The target was a protein of the ferritin and Dps family, known for storing iron, and the sequence used may represent just one domain. Its site combined a helical surface with the extended stretch at the start of the chain.

The target sequence: MAKRGNSIIKGLEIDEIIKVLNKAYADEWLAYYQYFIEAKVIQGIMKDVAIVELTQHANDELRHANMVANRILQLGGTPLLNPKDWFTHTNCGYEEPTNYFKRLH

The starting design, an 80-residue minibinder: PPELVRRRFDTLADAKRFLVAEGLMPEGSPPLAVGEIPEGKVLLVQNPEDPDRAAVLIMPADAPPDDDDAPVNVIYRPAQ

Co-folded model of the target and the binder:
Amino acid sequence: MAKRGNSIIKGLEIDEIIKVLNKAYADEWLAYYQYFIEAKVIQGIMKDVAIVELTQHANDELRHANMVANRILQLGGTPLLNPKDWFTHTNCGYEEPTNYFKRLH
Amino acid sequence: PPELVRRRFDTLADAKRFLVAEGLMPEGSPPLAVGEIPEGKVLLVQNPEDPDRAAVLIMPADAPPDDDDAPVNVIYRPAQ
């Protein structure tokens, strides 16, 4: 029979979680923007179908960014206030949509 | 508001049941994996209705986020 127990969380563990959440927050914003701008610039005879898909992905990333920001606040942290910091906190690189036709193939 | 606490559950299924019973998680709303700390994979409970009762899950790094049998720690604010 498993023992029940709560322990007081240490401030260092919360700080580590907030750091990861701010990284995720930056990742969600950059992913949102990448899908958003791809939907605006995509070309080709199948562009109307691709625009719908890209816009749906952008909306999903925006929803996730909102949730992550709220969770950071609820844990006592501050979501990254300056968009310039999104680029310094992300692991995934932003790619300009110069090769978007490859994604449709 | 009460201090954040950490509680271990032997399985993710038990943790989800607890979170639903506490009103910290809607039924049928899978947690969202958002990253990793040294202690493991970090997941967020989606759509909490009480903003002061945040819940975060930490699972083993090698467990899939939907592994209902995996052990998990829940970080949350107990009810007043």
């Amino acid at each position: 029979m498993a023992k029940r127990g709560n322990s007081i969380i240490k401030g260092l563990e919360i700080d580590e979680i907030i750091k990861v959440l701010n990284k995720a927050y930056a990742d969600e914003w950059l992913a949102y923007y990448q899908y958003f701008i791809e939907a605006k610039v995509i070309q080709g005879i199948m562009k109307d179908v691709a625009i719908v898909e890209l816009t749906q992905h952008a909306n999903d990333e925006l929803r996730h960014a909102n949730m992550v920001a709220n969770r950071i606040l609820q844990l006592g942290g501050t979501p990254l206030l300056n968009p310039k910091d999104w680029f310094t906190h992300t692991n995934c690189g932003y790619e300009e949509p110069t090769n978007y036709f490859k994604r449709l193939h | 508001p009460p201090e954040l606490v950490r509680r271990r559950f032997d399985t993710l299924a038990d943790a989800k049941r607890f979170l639903v019973a506490e009103g910290l998680m809607p039924e049928g709303s899978p947690p969202l994996a958002v990253g990793e700390i040294p202690e493991g994979k970090v997941l967020l409970v989606q759509n909490p209705e009480d903003p002061d009762r945040a819940a975060v899950l930490i699972m083993p790094a090698d467990a899939p986020p939907d592994d209902d049998d995996a052990p998990v720690n829940v970080i949350y604010r107990p009810a007043q």

The binder lay with its strands across the target's helices, meeting nonpolar residues such as Ile17, Leu21 and Met67 alongside polar ones such as Glu13, Arg71 and Gln74. Each round made a replacement in the working design, the best binder up to that point, and was judged against it. All structures and binding effects here were computed, and it would take experiments to confirm them.

The first round changed arginine 7 to methionine, in the binder's first strand, where the arginine had no lasting contact with the target. Predicted binding was improved, and the replacement was kept. Methionine made no lasting contact either, but the binder shifted: its Asn73 met the target's Ile9, and its Glu39 and Ile75 met Leu12. Ile75 left Ile9, and the binder lost Arg6's salt bridge to Glu13 and Val45's backbone hydrogen bond to Arg71. Any benefit was presumably indirect.

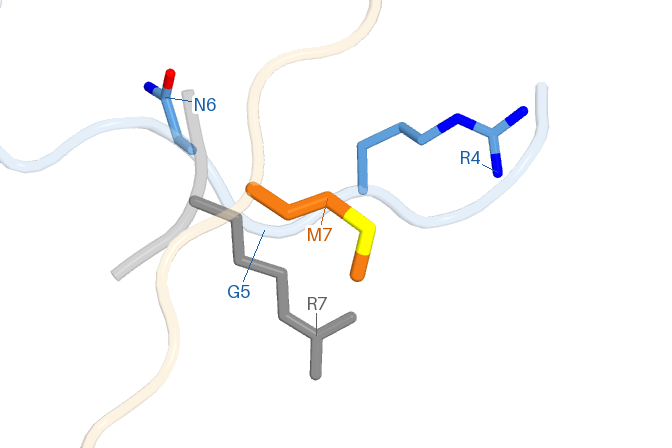
Arginine 7 to methionine near the target's Arg4, Gly5 and Asn6, with the old side chain gray, the new one orange and target residues blue. Each close-up shows one of several predicted models, with close polar atoms joined by dashes; a bond that most other predictions lack is treated as absent in the text.

Next door, arginine 6 went to serine. The arginine had been grazing the target's Ser7, Leu12 and Ile14. Predicted affinity fell, and the variant could not be placed reliably on the target. Serine may have been too short to reach that patch.

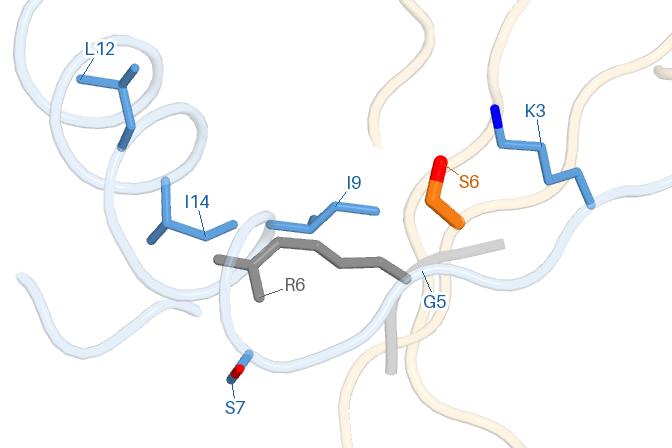
Arginine 6 to serine, with the target's Ser7, Ile9, Leu12 and Ile14.

Then came leucine 4 to tyrosine, at a binder loop position that rested against the target's Leu75. This was a much poorer predicted binder, with no dependable binding arrangement. A rigid, polar-tipped ring perhaps could not reproduce the fit of one leucine against another.

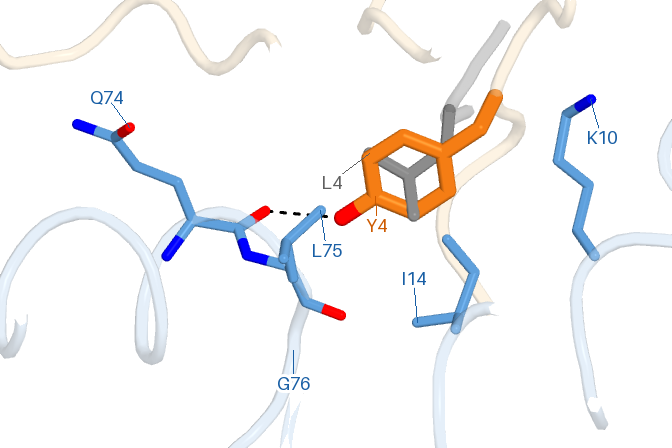
Leucine 4 to tyrosine, with the target's Ile14, Gln74 and Leu75.

Near the binder's other end, arginine 77 to valine replaced a loop residue that hydrogen-bonded to the backbone of the target's Gln74. The variant was superior by the score and became the working design. Valine only brushed Gln74, and the binder shifted again, losing the contacts of its Asn73 with Ile9 and its Ile75 with Leu12. These losses did not explain the gain, though shedding a positive charge near the target's Arg71 may have helped.

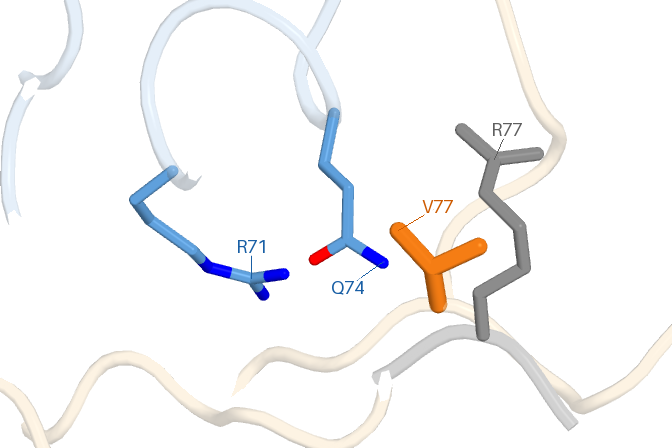
Arginine 77 to valine, with the target's Arg71 and Gln74.

In the binder's fourth strand, alanine 54 to tryptophan enlarged a residue that sat against the target's Arg71. Predicted binding was reduced. Tryptophan reached Arg71, Gln74 and Leu75 and hydrogen-bonded to Gln74, but the backbone hydrogen bond between the binder's Asp52 and Gln74 disappeared. The ring's new contacts apparently came at the cost of the neighboring loop's close approach.

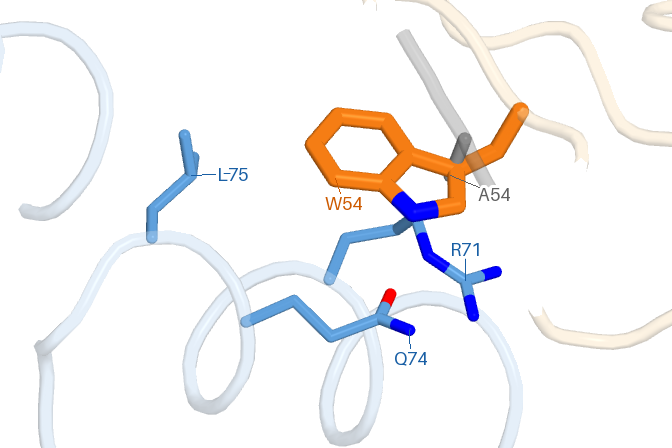
Alanine 54 to tryptophan, with the target's Arg71, Gln74 and Leu75.

Valine 34 to leucine lengthened a side chain in the second strand that nestled against the target's Leu21 and Ala24. Predicted affinity fell sharply. Leucine touched Ala24 and Val68 instead, and the binder moved, separating its Leu32 from Met67, Ile37 from Val20 and Leu44 from Leu21. One extra carbon seemed enough to unsettle a closely fitted hydrophobic patch.

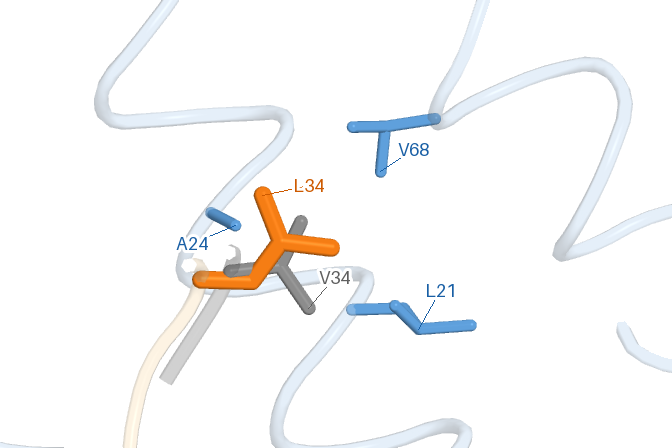
Valine 34 to leucine, with the target's Leu21, Ala24 and Val68.

The following round took glutamate 3 to valine, in the binder's opening loop, where the glutamate had no persistent partner on the target. The result was expected to be a weaker binder. Valine skimmed the target's Asn6, and the binder's Pro2 settled against Leu75, neither of which accounted for the decline.

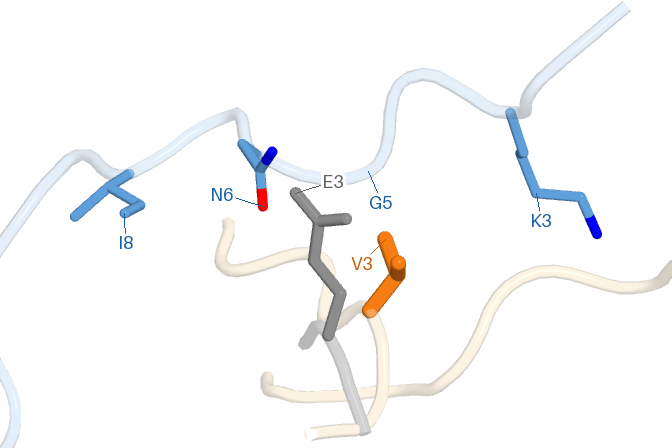
Glutamate 3 to valine, with the target's Lys3, Asn6 and Ile8.

Isoleucine 75 to aspartate put a charge in the fifth strand, where isoleucine lightly touched the target's Ile14 and Ile17. It was inferior by the score. Aspartate contacted Ile9 and made a backbone hydrogen bond to Arg71, but lay close to the target's Glu13. The binder's Val42 also gained Val20, while its Leu44 lost Leu21. Repulsion from Glu13 and a charge in greasy surroundings were plausible costs.

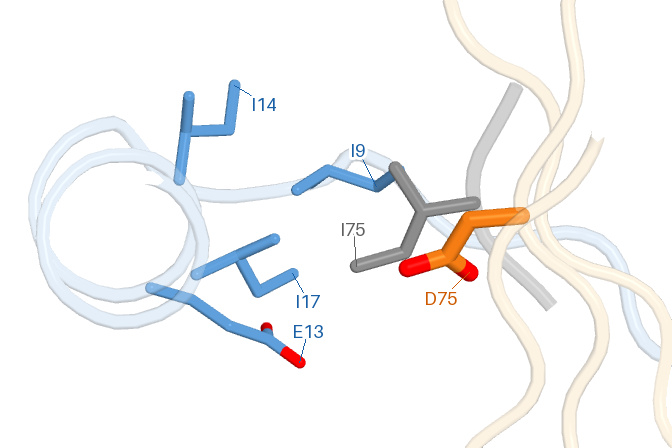
Isoleucine 75 to aspartate, with the target's Ile9, Glu13, Ile14 and Ile17.

Another round changed alanine 54 to valine, again where the binder's methyl group met the target's Arg71. Predicted binding was greatly reduced, and the model found no convincing placement. Valine fared worse than the larger tryptophan, so size alone was not the explanation; branching right beside the backbone may have been especially hard to accommodate.

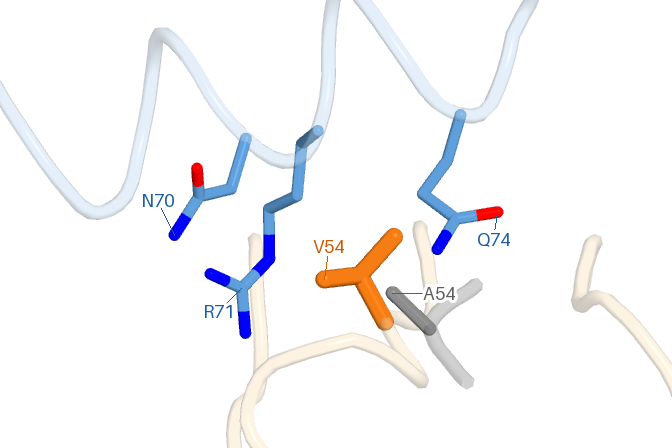
Alanine 54 to valine, with the target's Asn70, Arg71 and Gln74.

In the third strand, glutamine 46 to phenylalanine replaced a residue lying against the target's Met67. This made a far poorer predicted binder. Phenylalanine still met Met67, and the binder's Arg6 picked up Ile8, so the contacts offered little explanation. Possibly the ring was a poor neighbor for the target's polar Arg71.

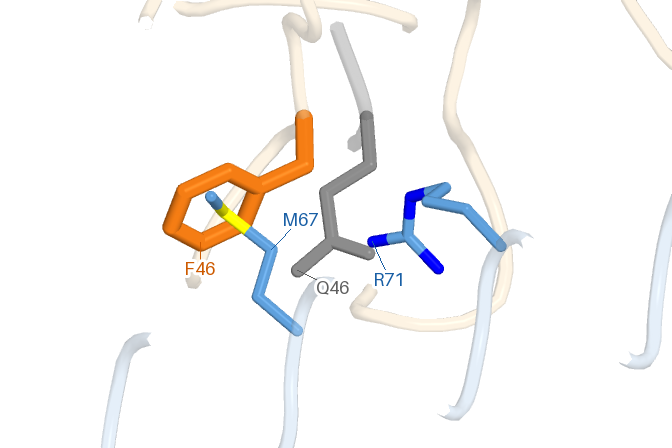
Glutamine 46 to phenylalanine, with the target's Met67 and Arg71.

Alanine 54 to glycine removed the binder's methyl group from beside the target's Arg71. Predicted affinity rose, and glycine was carried forward. It made only glancing contact with Arg71 and Gln74. Together with the tryptophan and valine results, this suggested that room for the target's side chains mattered more here than added contact.

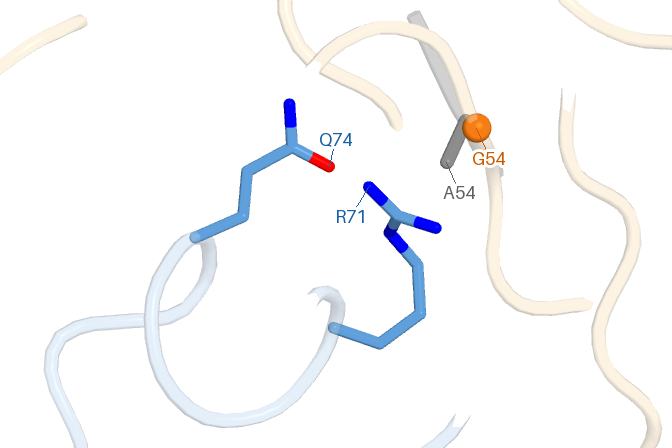
Alanine 54 to glycine, with the target's Arg71 and Gln74.

Next was arginine 6 to phenylalanine, with the binder's arginine by now leaning on the target's Ile9 and Ile14. Predicted binding was essentially unchanged, and arginine stayed. The ring covered Ile8, Ile9, Leu12 and Ile14, and the binder's Glu39 reached Gly11. Given the serine result, reach seemed more important at this position than charge.

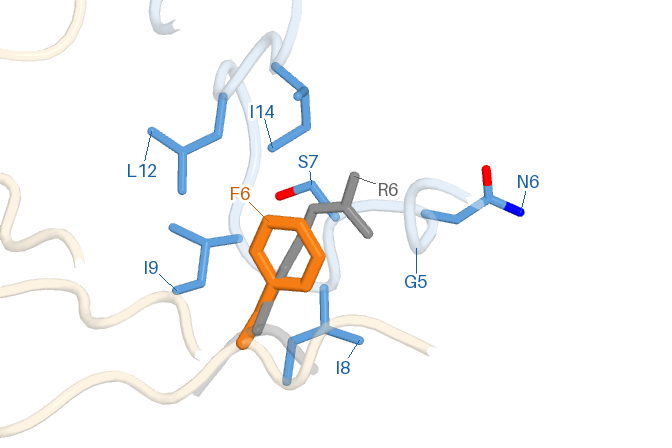
Arginine 6 to phenylalanine, with the target's Ile8, Ile9, Leu12 and Ile14.

Leucine 32 to glutamine altered a second-strand residue that spanned the target's His64 and Met67. Predicted affinity dropped. Glutamine held on to His64 but not Met67, probably because a polar amide was a poor partner for methionine's nonpolar side chain.

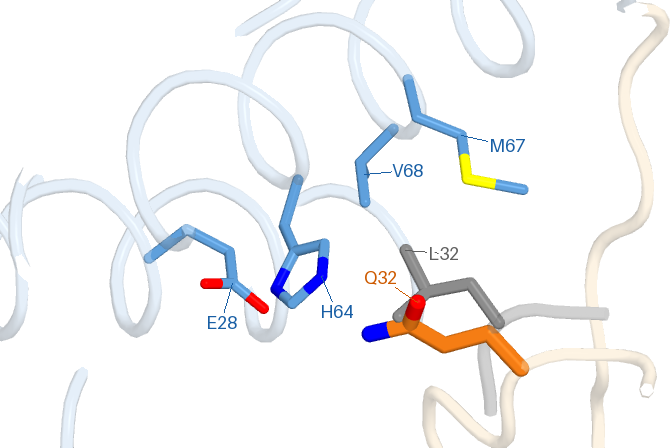
Leucine 32 to glutamine, with the target's His64 and Met67.

Back in the fourth strand, alanine 55 to proline changed a residue in faint contact with the target's Arg71. The variant was expected to be a much weaker binder, and its position on the target was uncertain. Proline has no backbone amide hydrogen and restricts the chain's shape, so it likely disrupted the strand.

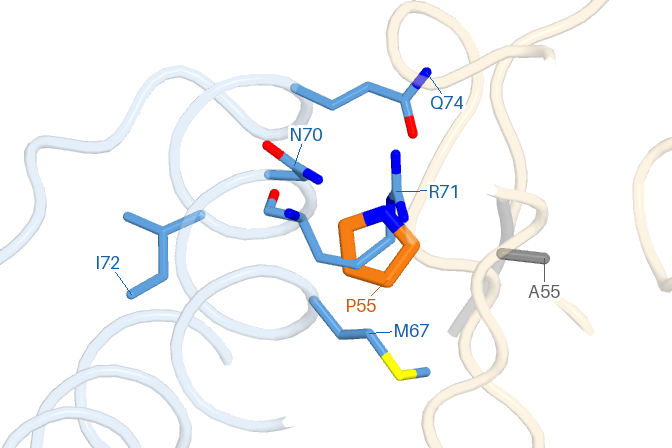
Alanine 55 to proline, laid onto the earlier design's pose, with the target's Asn70, Arg71 and Gln74.

Phenylalanine 9 to isoleucine took an aromatic ring out of the first strand, where it just reached the target's Gly5. Predicted binding was severely reduced, and no trustworthy complex emerged. So slight a contact hardly explained that, and the ring may have been supporting the binder's own fold.

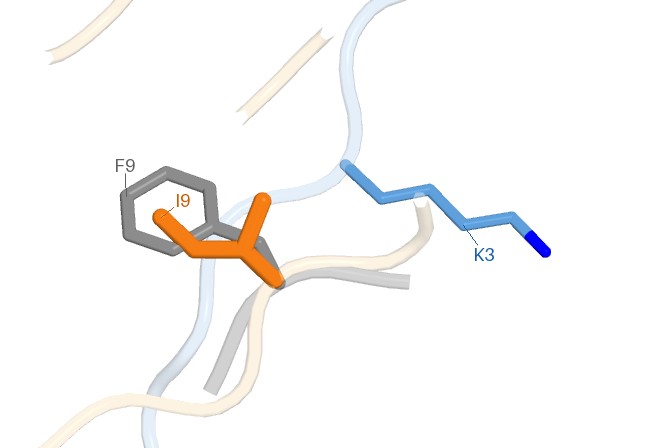
Phenylalanine 9 to isoleucine, laid onto the earlier design's pose, with the target's Lys3.

Phenylalanine 9 to leucine put a differently branched side chain at the same spot by the target's Gly5. It was far inferior by the score, again without a reliable placement. Since neither aliphatic residue could stand in, the ring's size or flat shape probably mattered beyond simple hydrophobicity.

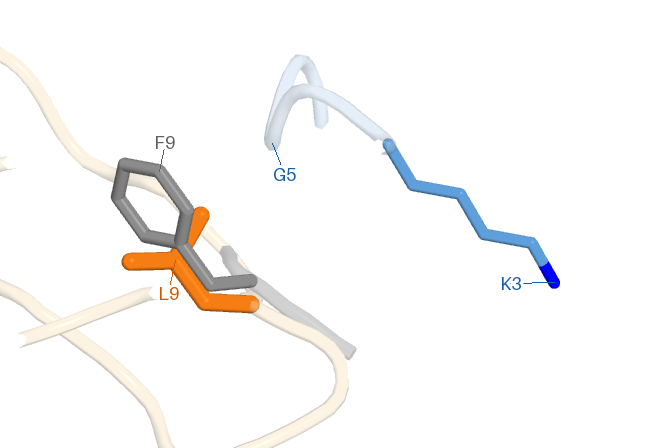
Phenylalanine 9 to leucine, laid onto the earlier design's pose, with the target's Lys3 and Gly5.

Then glutamine 46 went to proline. By this stage the binder's glutamine hydrogen-bonded to the target's Asn70 and Arg71 as well as touching Met67. Predicted affinity fell steeply. Proline kept Met67 but lost those hydrogen bonds, and although the binder's Val45 regained its backbone bond to Arg71, its Leu32 parted from Met67. Neither proline nor phenylalanine offered a polar side chain, a likely shared shortcoming, and proline may also have distorted the strand.

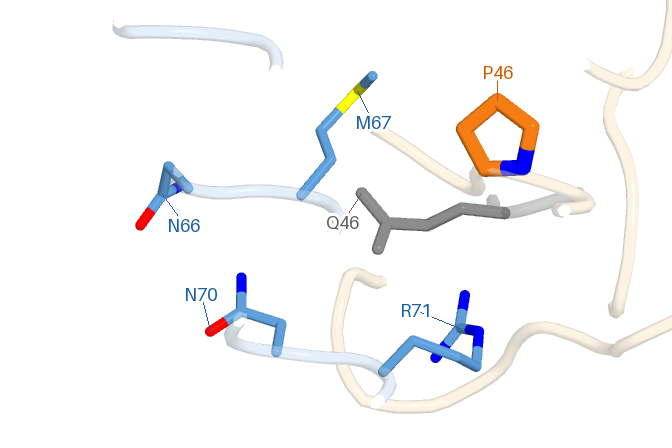
Glutamine 46 to proline, with the target's Met67, Asn70 and Arg71.

Leucine 32 to tyrosine returned to the binder residue lying across the target's His64 and Met67. Predicted binding was about the same, so leucine remained. Tyrosine preserved both contacts and added hydrogen bonds to Glu28 and His64. Set beside glutamine, this suggested that covering Met67 was what counted, while the new bonds perhaps only repaid the cost of displacing water.

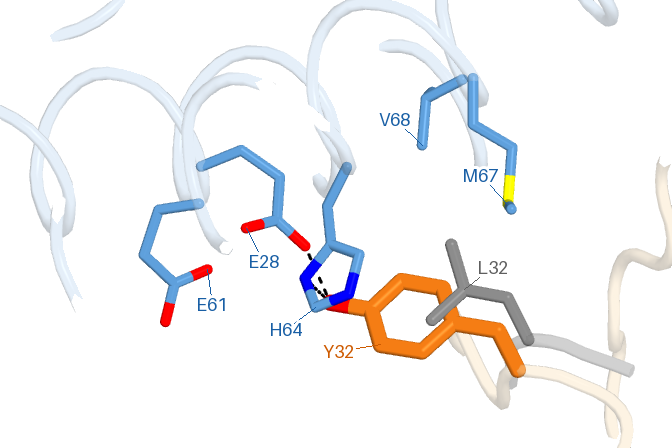
Leucine 32 to tyrosine, with the target's Glu28, His64 and Met67.

Proline 51 to aspartate changed a binder loop residue whose backbone hydrogen-bonded to the target's Arg71. This was a better predicted binder, and it was adopted. Aspartate retained that bond, settled against Asn70 and hydrogen-bonded to both Asn66 and Asn70. Its carboxylate probably suited these amides, adding polar contacts without sacrificing the existing one.

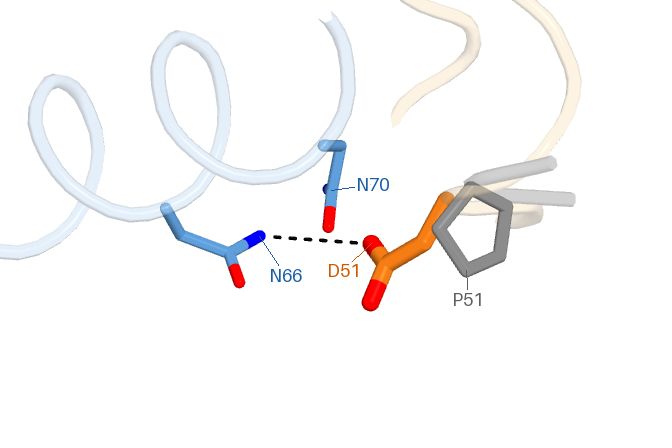
Proline 51 to aspartate, with the target's Asn66 and Asn70.

That variant was the best overall, combining arginine 7 to methionine, arginine 77 to valine, alanine 54 to glycine and proline 51 to aspartate. It was a far better predicted binder than the starting design, with a confidently modelled interface.

The final sequence: PPELVRMRFDTLADAKRFLVAEGLMPEGSPPLAVGEIPEGKVLLVQNPEDDDRGAVLIMPADAPPDDDDAPVNVIYVPAQ

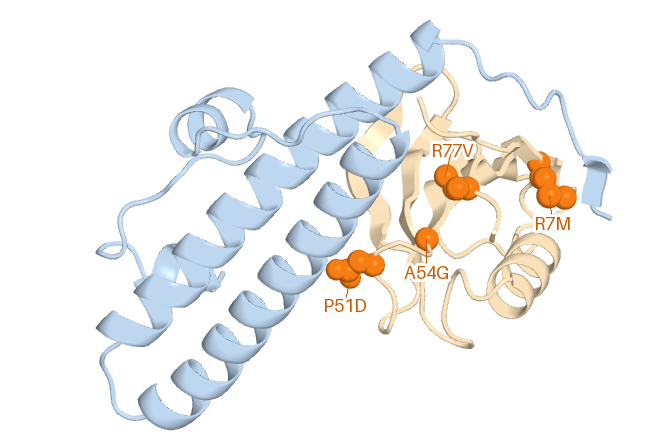
The final complex, with the target pale blue, the binder pale orange and side chains that differ from the start as orange spheres.

So what did this target want? The predictions favored a closely fitted hydrophobic center: the binder's Val34 against Leu21 and Ala24, Ile37 against Ile17 and Val20, Leu44 against Leu21, Met67 and Val68, and leucine or tyrosine at 32 over His64 and Met67. Beside it, they favored polar partners for the target's Asn66, Asn70 and Arg71, supplied by Gln46 and Asp51, with glycine at 54 leaving room and Asp52's backbone bonding to Gln74.

Toward the edges, they favored the binder's Leu4 against Leu75, a nonpolar Ile75 by Ile9, and uncharged Met7 and Val77. Position 6 suited a long or large side chain, and position 9 an aromatic ring. In the final model, that first strand paired with the start of the target chain, through backbone hydrogen bonds from the binder's Arg6 to Gly5 and Arg8 to Lys3.

The predictions weighed against extra bulk at binder positions 4, 34 and 54, proline within the strands, a negative charge at 75 near the target's Glu13, and the loss of either Gln46's amide or Phe9's ring. Throughout, they favored preserving the fit of the whole interface over simply adding contacts.